# Recognition of an SRPBCC domain-containing protein by a helical minibinder

The target, an SRPBCC domain-containing protein from Vibrionaceae: MPIFSSHALLAASMSASAMLGAKSVHTEIIIPSEPENVWQVLTDIERYQEWNPAITLVSGKLEVGNKVTYYFQETESKGANISSEVIEITPSTHLNHKGGIWGVITFDQHYHLESHELGTKFTIHEDYTGVYVNFWDESHTRLQYQKMAGALKVRVLDLYPSE

The starting minibinder, 86 residues long: MSEEEAEKELLEKIVKALKAFLESLEDGQPSEELESSVKEFSPDEFERFQQYAFAFGAYAEEHGVEAMNDKGLRDLLEEFAEQQRQ

Predicted starting complex, target first:
Amino acid sequence: MPIFSSHALLAASMSASAMLGAKSVHTEIIIPSEPENVWQVLTDIERYQEWNPAITLVSGKLEVGNKVTYYFQETESKGANISSEVIEITPSTHLNHKGGIWGVITFDQHYHLESHELGTKFTIHEDYTGVYVNFWDESHTRLQYQKMAGALKVRVLDLYPSE
Amino acid sequence: MSEEEAEKELLEKIVKALKAFLESLEDGQPSEELESSVKEFSPDEFERFQQYAFAFGAYAEEHGVEAMNDKGLRDLLEEFAEQQRQ
């Protein structure tokens, strides 16, 4: 079976850095509410199950250095428990989680809130690295973050109606 | 433990981790079994696992995971390991 031999020879000739894939997803929206209001909803992770179509809390508390486990709904029929570490909490500005399996697939998730003339510019950006990433389709995760961003906007406006 | 026995033990660890890797690719998400399997590797063993994972991931992307059976996977890994010893 020469196909197996060809792939094996290719892998044997590659450097370690050439085998590590890198991908990212990015989504942003404008939420017509102050960053402090968006932040209150975003960081109330125990209430995610009430509104968040992509992510619900399994265990942990949102404190720097803590492990927090979320259920991430990757597709309509598939999801998984994702353990992460809280890296940074800067009120009304930035929330950062990291996790994964080093060298196989790691994720570095960022939520950014920035004051905007029309309210808040809310950003979800996530970077992925590892050998697994070469063969992983990030489009499903991108879609779920788009759904989350839209649902966050709805929830914020429900709790903090603009005048 | 002889060198031959140590090589067979390493091969079994790598096969276990590669199966978990390929199943994780098929499922579209990494598994707890994959994580636990790779934790058992030394840095040198992990680097070898990464080389194999890349090669078999590329093969699975082209042909589908179903194209590999347990014997075929083990035979290819032994051939690949023999080539690297030279």
């Amino acid at each position: 079976m020469p196909i197996f031999s060809s792939h094996a020879l290719l892998a044997a000739s590659m450097s370690a850095s050439a085998m590590l894939g890198a991908k990212s997803v990015h989504t942003e929206i404008i939420i017509p509410s102050e960053p402090e209001n968006v932040w209150q909803v975003l960081t109330d992770i125990e209430r995610y199950q009430e509104w968040n179509p992509a992510i619900t809390l399994v265990s942990g508390k949102l404190e720097v250095g803590n492990k927090v486990t979320y259920y991430f709904q990757e597709t309509e029929s598939k999801g998984a428990n994702i353990s992460s570490e809280v890296i940074e909490i800067t009120p009304s500005t930035h929330l950062n989680h990291k996790g994964g399996i080093w060298g196989v697939i790691t994720f570095d998730q960022h939520y950014h809130l920035e004051s905007h003339e029309l309210g808040t510019k809310f950003t979800i950006h996530e970077d992925y690295t590892g050998v697994y990433v070469n063969f992983w389709d990030e489009s499903h995760t991108r879609l779920q973050y788009q759904k989350m961003a839209g649902a966050l906007k709805v929830r914020v406006l429900d709790l903090y109606p603009s005048e | 433990m002889s060198e031959e026995e140590a090589e067979k033990e390493l091969l079994e660890k790598i096969v276990k981790a590669l199966k978990a890797f390929l199943e994780s690719l098929e499922d579209g998400q990494p598994s707890e079994e994959l994580e636990s399997s790779v934790k058992e590797f030394s840095p040198d063993e992990f680097e070898r696992f990464q080389q194999y994972a890349f090669a078999f991931g590329a093969y699975a992307e082209e042909h589908g995971v179903e194209a590999m059976n347990d014997k075929g996977l083990r035979d290819l890994l032994e051939e690949f390991a023999e080539q690297q010893r030279q």

The site was largely hydrophobic. Binder helix 1 lay against target Tyr132 and Phe135, while helices 2 and 3 met the target loop from Ile101 to Val104. Helix 3 continued past target Val131 and Met19 and, with helix 4, reached the target's N-terminal segment. All structures and binding effects described here were computed, and none was measured.

Each variant was made from, and compared with, the best design so far, called the current lead. Replacements always refer to the binder.

## The target loop and Phe135

The first variant, L34A with E61N, gave a large predicted loss. Binder Leu34 had rested on target Ile101, and binder Glu61 on target Phe135. Both replacements shortened a contacting side chain, and no reliable binding arrangement emerged. Their separate effects could not be distinguished.

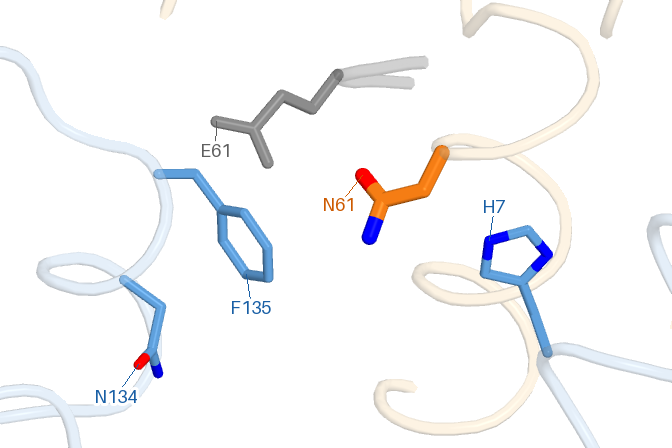
E61N, overlaid on the earlier pose, near target His7, Asn134 and Phe135, with the old side chain gray, the new one orange and target residues blue. Only one of the repeated predictions is pictured each time, with dashes for its possible hydrogen bonds; the discussion ignores those that don't recur across predictions.

L34R alone was predicted to destabilize the complex severely. The binder could no longer be placed with confidence. A charged arginine probably made a poor substitute for leucine against the hydrocarbon side chain of target Ile101.

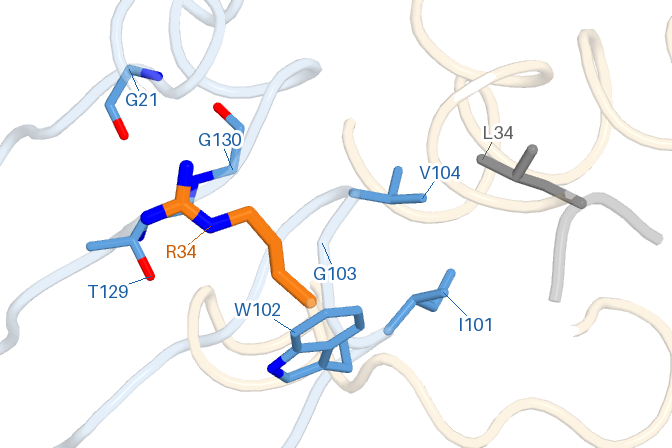
L34R, overlaid on the earlier pose, beside the target loop from Ile101 to Val104.

F49S was predicted to be strongly deleterious. Binder Phe49 had only grazed target Val104, so its contacts hardly explained why the variant lacked a dependable pose. The ring may have supported the binder's own fold in a way that a small, polar serine could not.

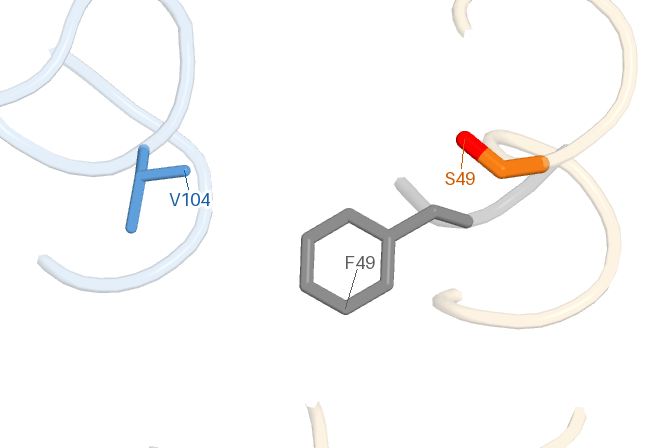
F49S, overlaid on the earlier pose, near target Val104.

## Helix 3 and the target's N-terminal segment

Y59L brought a predicted gain and became the current lead. The tyrosine had lain against target Ile3 and Phe4, whereas leucine met target His7. Elsewhere, the backbone of binder Gly28 gained a hydrogen bond to target Trp136. The smaller side chain may have let the partners settle together differently.

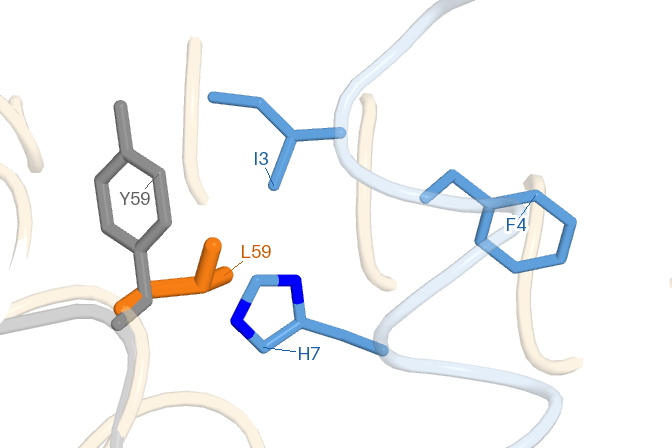
Y59L with target Ile3, Phe4 and His7.

Together, F54Y and D75E were predicted to be neutral and were not kept. Binder Tyr54 retained the phenylalanine's contacts with target Met19, Val131, Asn134 and Phe135, but not Met14. Binder Glu75 just reached target Met1, where aspartate had lacked a consistent partner.

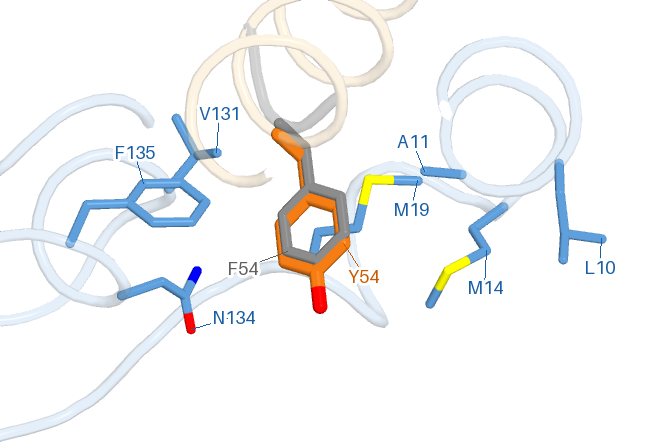
F54Y in the double variant, among target Met14, Met19, Val131, Asn134 and Phe135.

F54Y by itself made no appreciable predicted difference, and the current lead stood. Tyrosine preserved the phenylalanine's contacts and added target Ala11. This pocket appeared to accept either aromatic ring, with no evident reward for the hydroxyl.

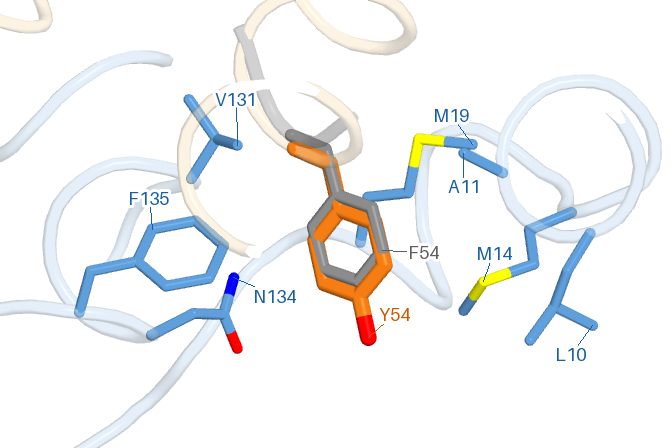
F54Y alone, among target Ala11, Met14, Met19, Val131, Asn134 and Phe135.

## Helix 3 at target Trp102 and Gly103

Combining F21L, F46Y and Q51F produced a large predicted loss. The binder adopted a different pose, in which its residue 21 exchanged target Val104, Val131 and Tyr132 for Phe135. Binder Tyr46 hydrogen-bonded to the backbone of target Gly103 and Val131 but gave up Trp102 and Val104, while binder residue 51 left target Met19. The new hydrogen bonds apparently did not make up for the disrupted packing.

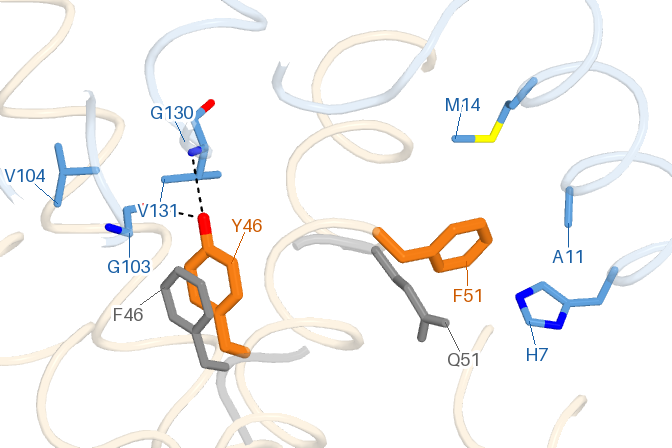
F46Y and Q51F with target His7, Ala11, Met14, Gly103, Val104 and Val131.

F46L with G72V was predicted to be beneficial, and both entered the current lead. Binder Leu46 stayed against target Trp102 and Gly103 but lost Val104, and the bond from binder Gly28 to target Trp136 disappeared. Binder residue 72 had no lasting target contact in either form. The contacts did not explain the gain, although replacing a flexible glycine might have steadied helix 4.

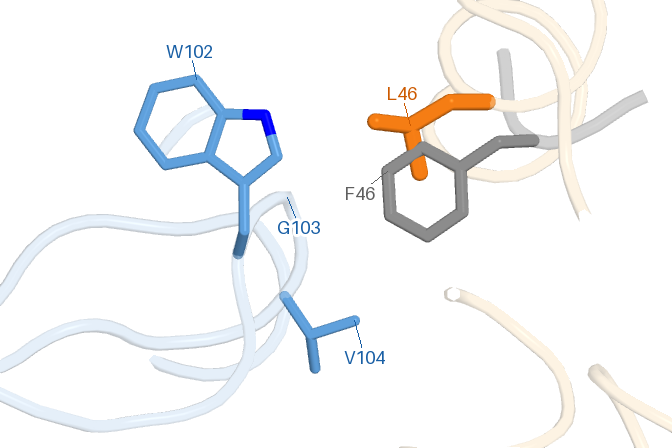
F46L beside target Trp102, Gly103 and Val104.

A variant carrying L46H, Q51M and A58F was predicted to be neutral and was set aside. Binder His46 kept only target Trp102. Binder Met51 remained on target Met19 and added Ala12, but lost glutamine's hydrogen bond to the target Met14 backbone. Binder Phe58 engaged target Phe135 as binder Phe54 lost it, and binder Phe80 gained target Ala12. These exchanges may have cancelled out.

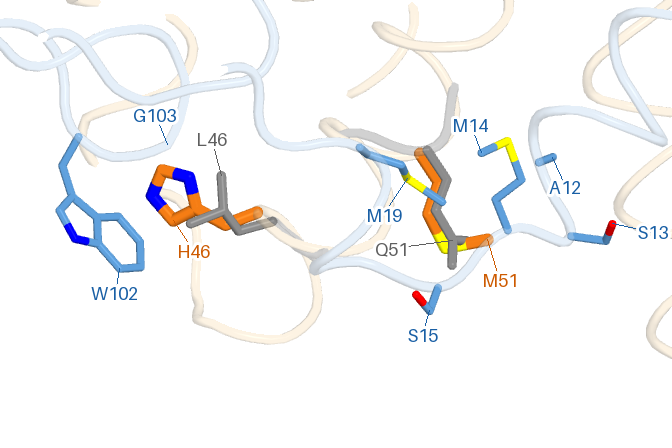
Q51M and L46H with target Ala12, Met14, Met19, Trp102 and Gly103.

## The flanks of the interface

Q29I, V38F and L76F together were predicted to destabilize the complex greatly. In the current lead, the backbone of binder Gln29 hydrogen-bonded to target Tyr132, while binder Val38 and Leu76 touched target Val104 and Phe4, respectively. The variant had no credible docked structure. Crowding by the added rings was one possible cause.

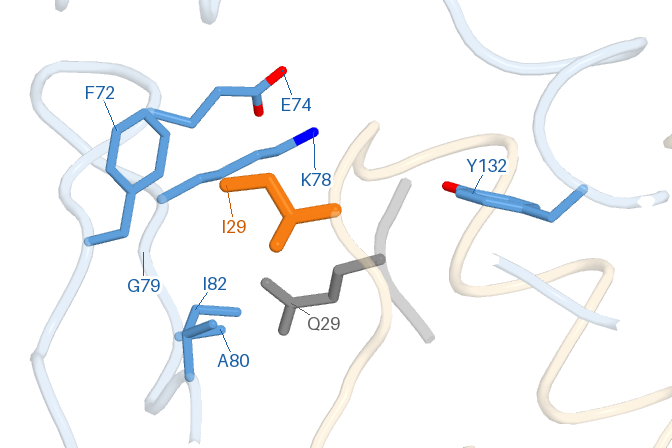
Q29I near target Lys78, Gly79, Ala80 and Tyr132.

E47A, E61K and K71E left predicted binding about the same and were not carried forward. Binder Ala47 only brushed target Ala16, which glutamate had contacted more fully, and binder Lys61 lost target Phe135. Binder residue 71 still had no regular partner. New contacts from binder Gln29 to target Gly79 and binder Val38 to target Ile101 may have compensated.

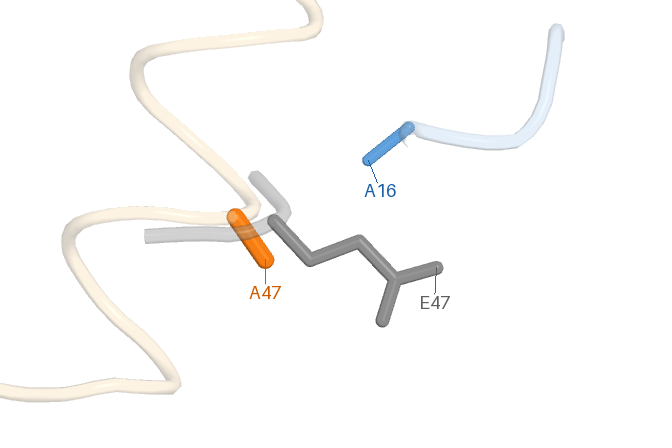
E47A beside target Ala16.

D75E alone caused a large predicted loss. Neither side chain held a persistent target contact, yet the pose shifted and binder Glu47 left target Ala16. Local contacts offered no explanation. The same replacement had been tolerated alongside F54Y before F46L and G72V were adopted, so its effect may have depended on the surrounding sequence.

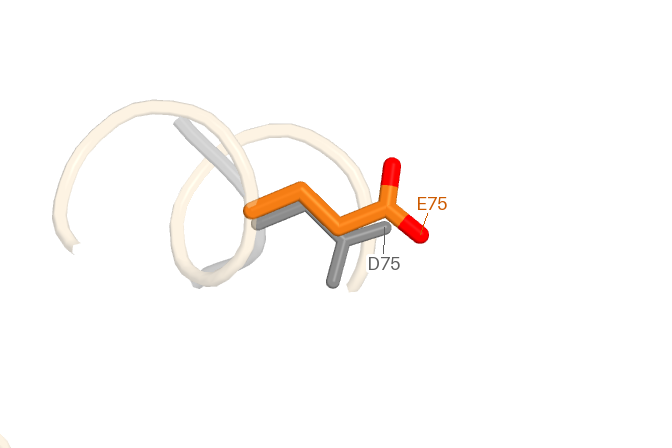
D75E, with the old binder overlaid on the new pose and no target residue close enough to draw.

## Helices 1 and 3 around target Val131, Tyr132 and Phe135

The pair Q50F and Q51H was predicted to be highly deleterious. Binder Phe50 traded glutamine's hydrogen bond to the target Gly103 backbone for packing against target Trp102, Gly103 and Val131, and binder Leu46 lost its own contact with that glycine. Binder His51 kept the target Met14 bond and Met19 contact and, like binder Phe80, gained target Ala12. This pointed to position 50, where a target backbone group may have been left without a partner, although Q50F was never tested alone.

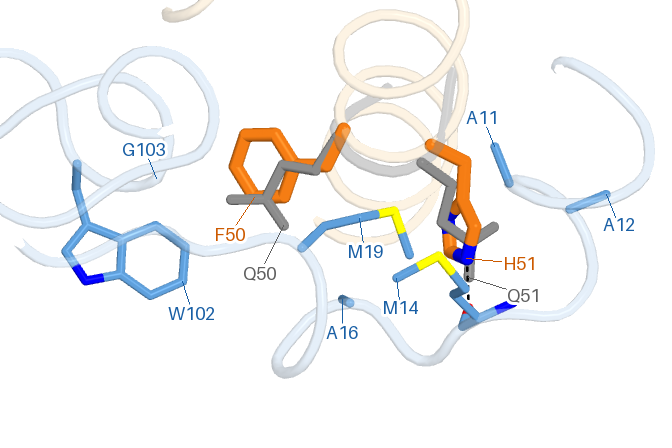
Q50F and Q51H with target Ala12, Met14, Met19, Trp102 and Gly103.

With L25Y came a large predicted loss. Binder Leu25 had spanned target Tyr132 and Phe135, but the new tyrosine met only the latter. A contact gained between binder Gln29 and target Gly79 did not offset the change. Branched leucine probably fitted against the two target rings better than a longer, rigid phenol.

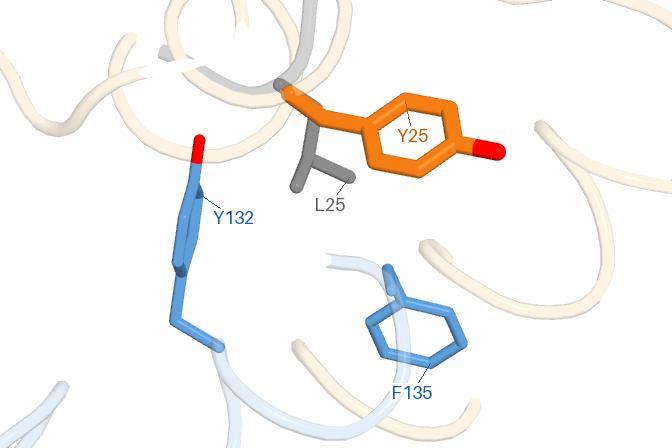
L25Y against target Tyr132 and Phe135.

F21I with E35F was predicted to destabilize the complex markedly. Binder Phe21 had bridged target Val104, Val131, Tyr132 and Phe135, and binder Glu35 had leaned on target Ile101. The variant's placement was uncertain. Isoleucine may have been too small to span that surface, but a contribution from E35F could not be excluded.

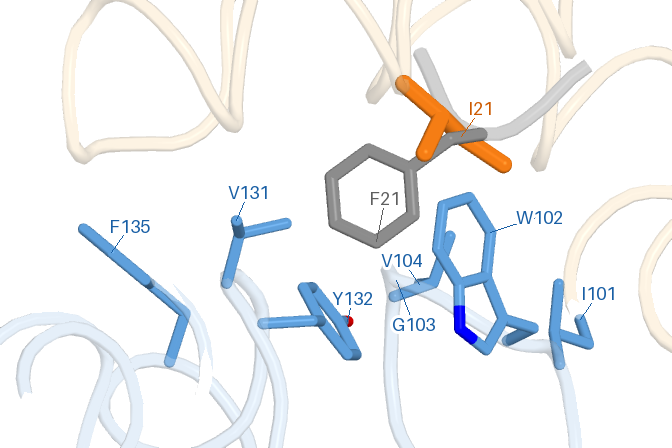
F21I among target Val104, Val131, Tyr132 and Phe135.

S24A, F54Y and A58L were together predicted to stabilize the complex, and this variant became the current lead. Binder Ala24 kept the backbone hydrogen bond to target Tyr132 and also nestled against that residue. Binder Leu58 pressed on target Phe135, which alanine had scarcely reached, while binder Tyr54 kept the phenylalanine's partners. Since F54Y had earlier been neutral, added nonpolar contact at positions 24 and 58 was a plausible, though unisolated, source of the gain.

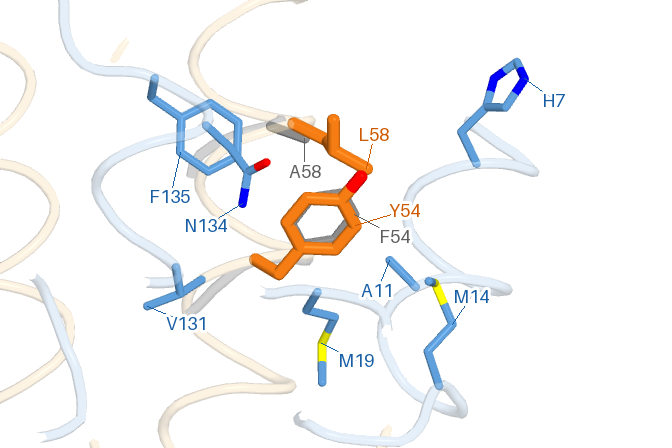
F54Y and A58L with target Ala11, Met19, Val131, Asn134 and Phe135.

Introducing F21K, A53R and F80Y led to a large predicted loss. Binder Phe21 had contacted target Val104, Tyr132 and Phe135, while binder Ala53 and Phe80 had met target Val131 and Ala12, respectively. No trustworthy pose remained, perhaps because burying lysine and arginine on this nonpolar surface would carry a high desolvation cost.

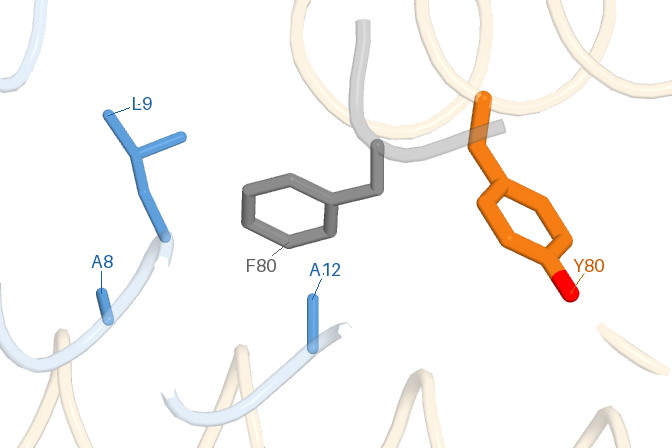
F80Y, overlaid on the earlier pose, near target Ala8, Leu9 and Ala12.

## The backbone of target Met14

Q51R was predicted to be neutral, so glutamine stayed. Arginine maintained the contact with target Met19 but lost the hydrogen bond to the target Met14 backbone. As in the variant containing Q51M, that bond appeared dispensable.

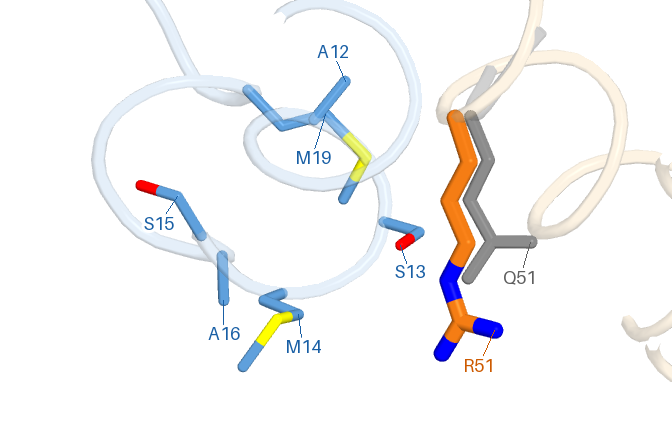
Q51R beside target Ala12 through Ala16 and Met19.

## The interface as a whole

The best design carried S24A, F46L, F54Y, A58L, Y59L and G72V. It showed a large predicted gain over the start, and its interface was modelled with confidence.

Its sequence: MSEEEAEKELLEKIVKALKAFLEALEDGQPSEELESSVKEFSPDELERFQQYAYAFGLLAEEHGVEAMNDKVLRDLLEEFAEQQRQ

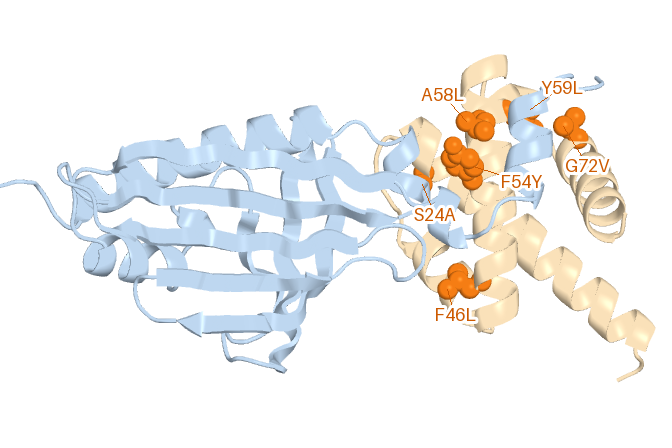
The final complex, with the target pale blue, the binder pale orange and side chains that differ from the start as orange spheres.

The predictions favored a nonpolar binder face spanning the target's Ile101 to Val104 loop and its Val131, Tyr132 and Phe135 patch. On the binder, this meant phenylalanine at 21, leucine at 25 and 34, small nonpolar residues at 38 and 53, and phenylalanine or tyrosine at 54. Glutamine at 50 supplied a hydrogen bond to the target backbone, and phenylalanine at 49 was worth keeping despite little contact. Leucine was preferred to tyrosine at 59. Alanine at 24, leucine at 46 and 58, and valine at 72 were favored in combinations, and the evidence at 21, 38, 50 and 53 likewise came only from combined replacements.

Binder positions 47, 51 and 71 appeared more permissive. The predictions argued against placing positive charges on the hydrophobic face, putting aromatic rings at 25, 38 or 50, or assuming that a residue with little target contact could be changed freely.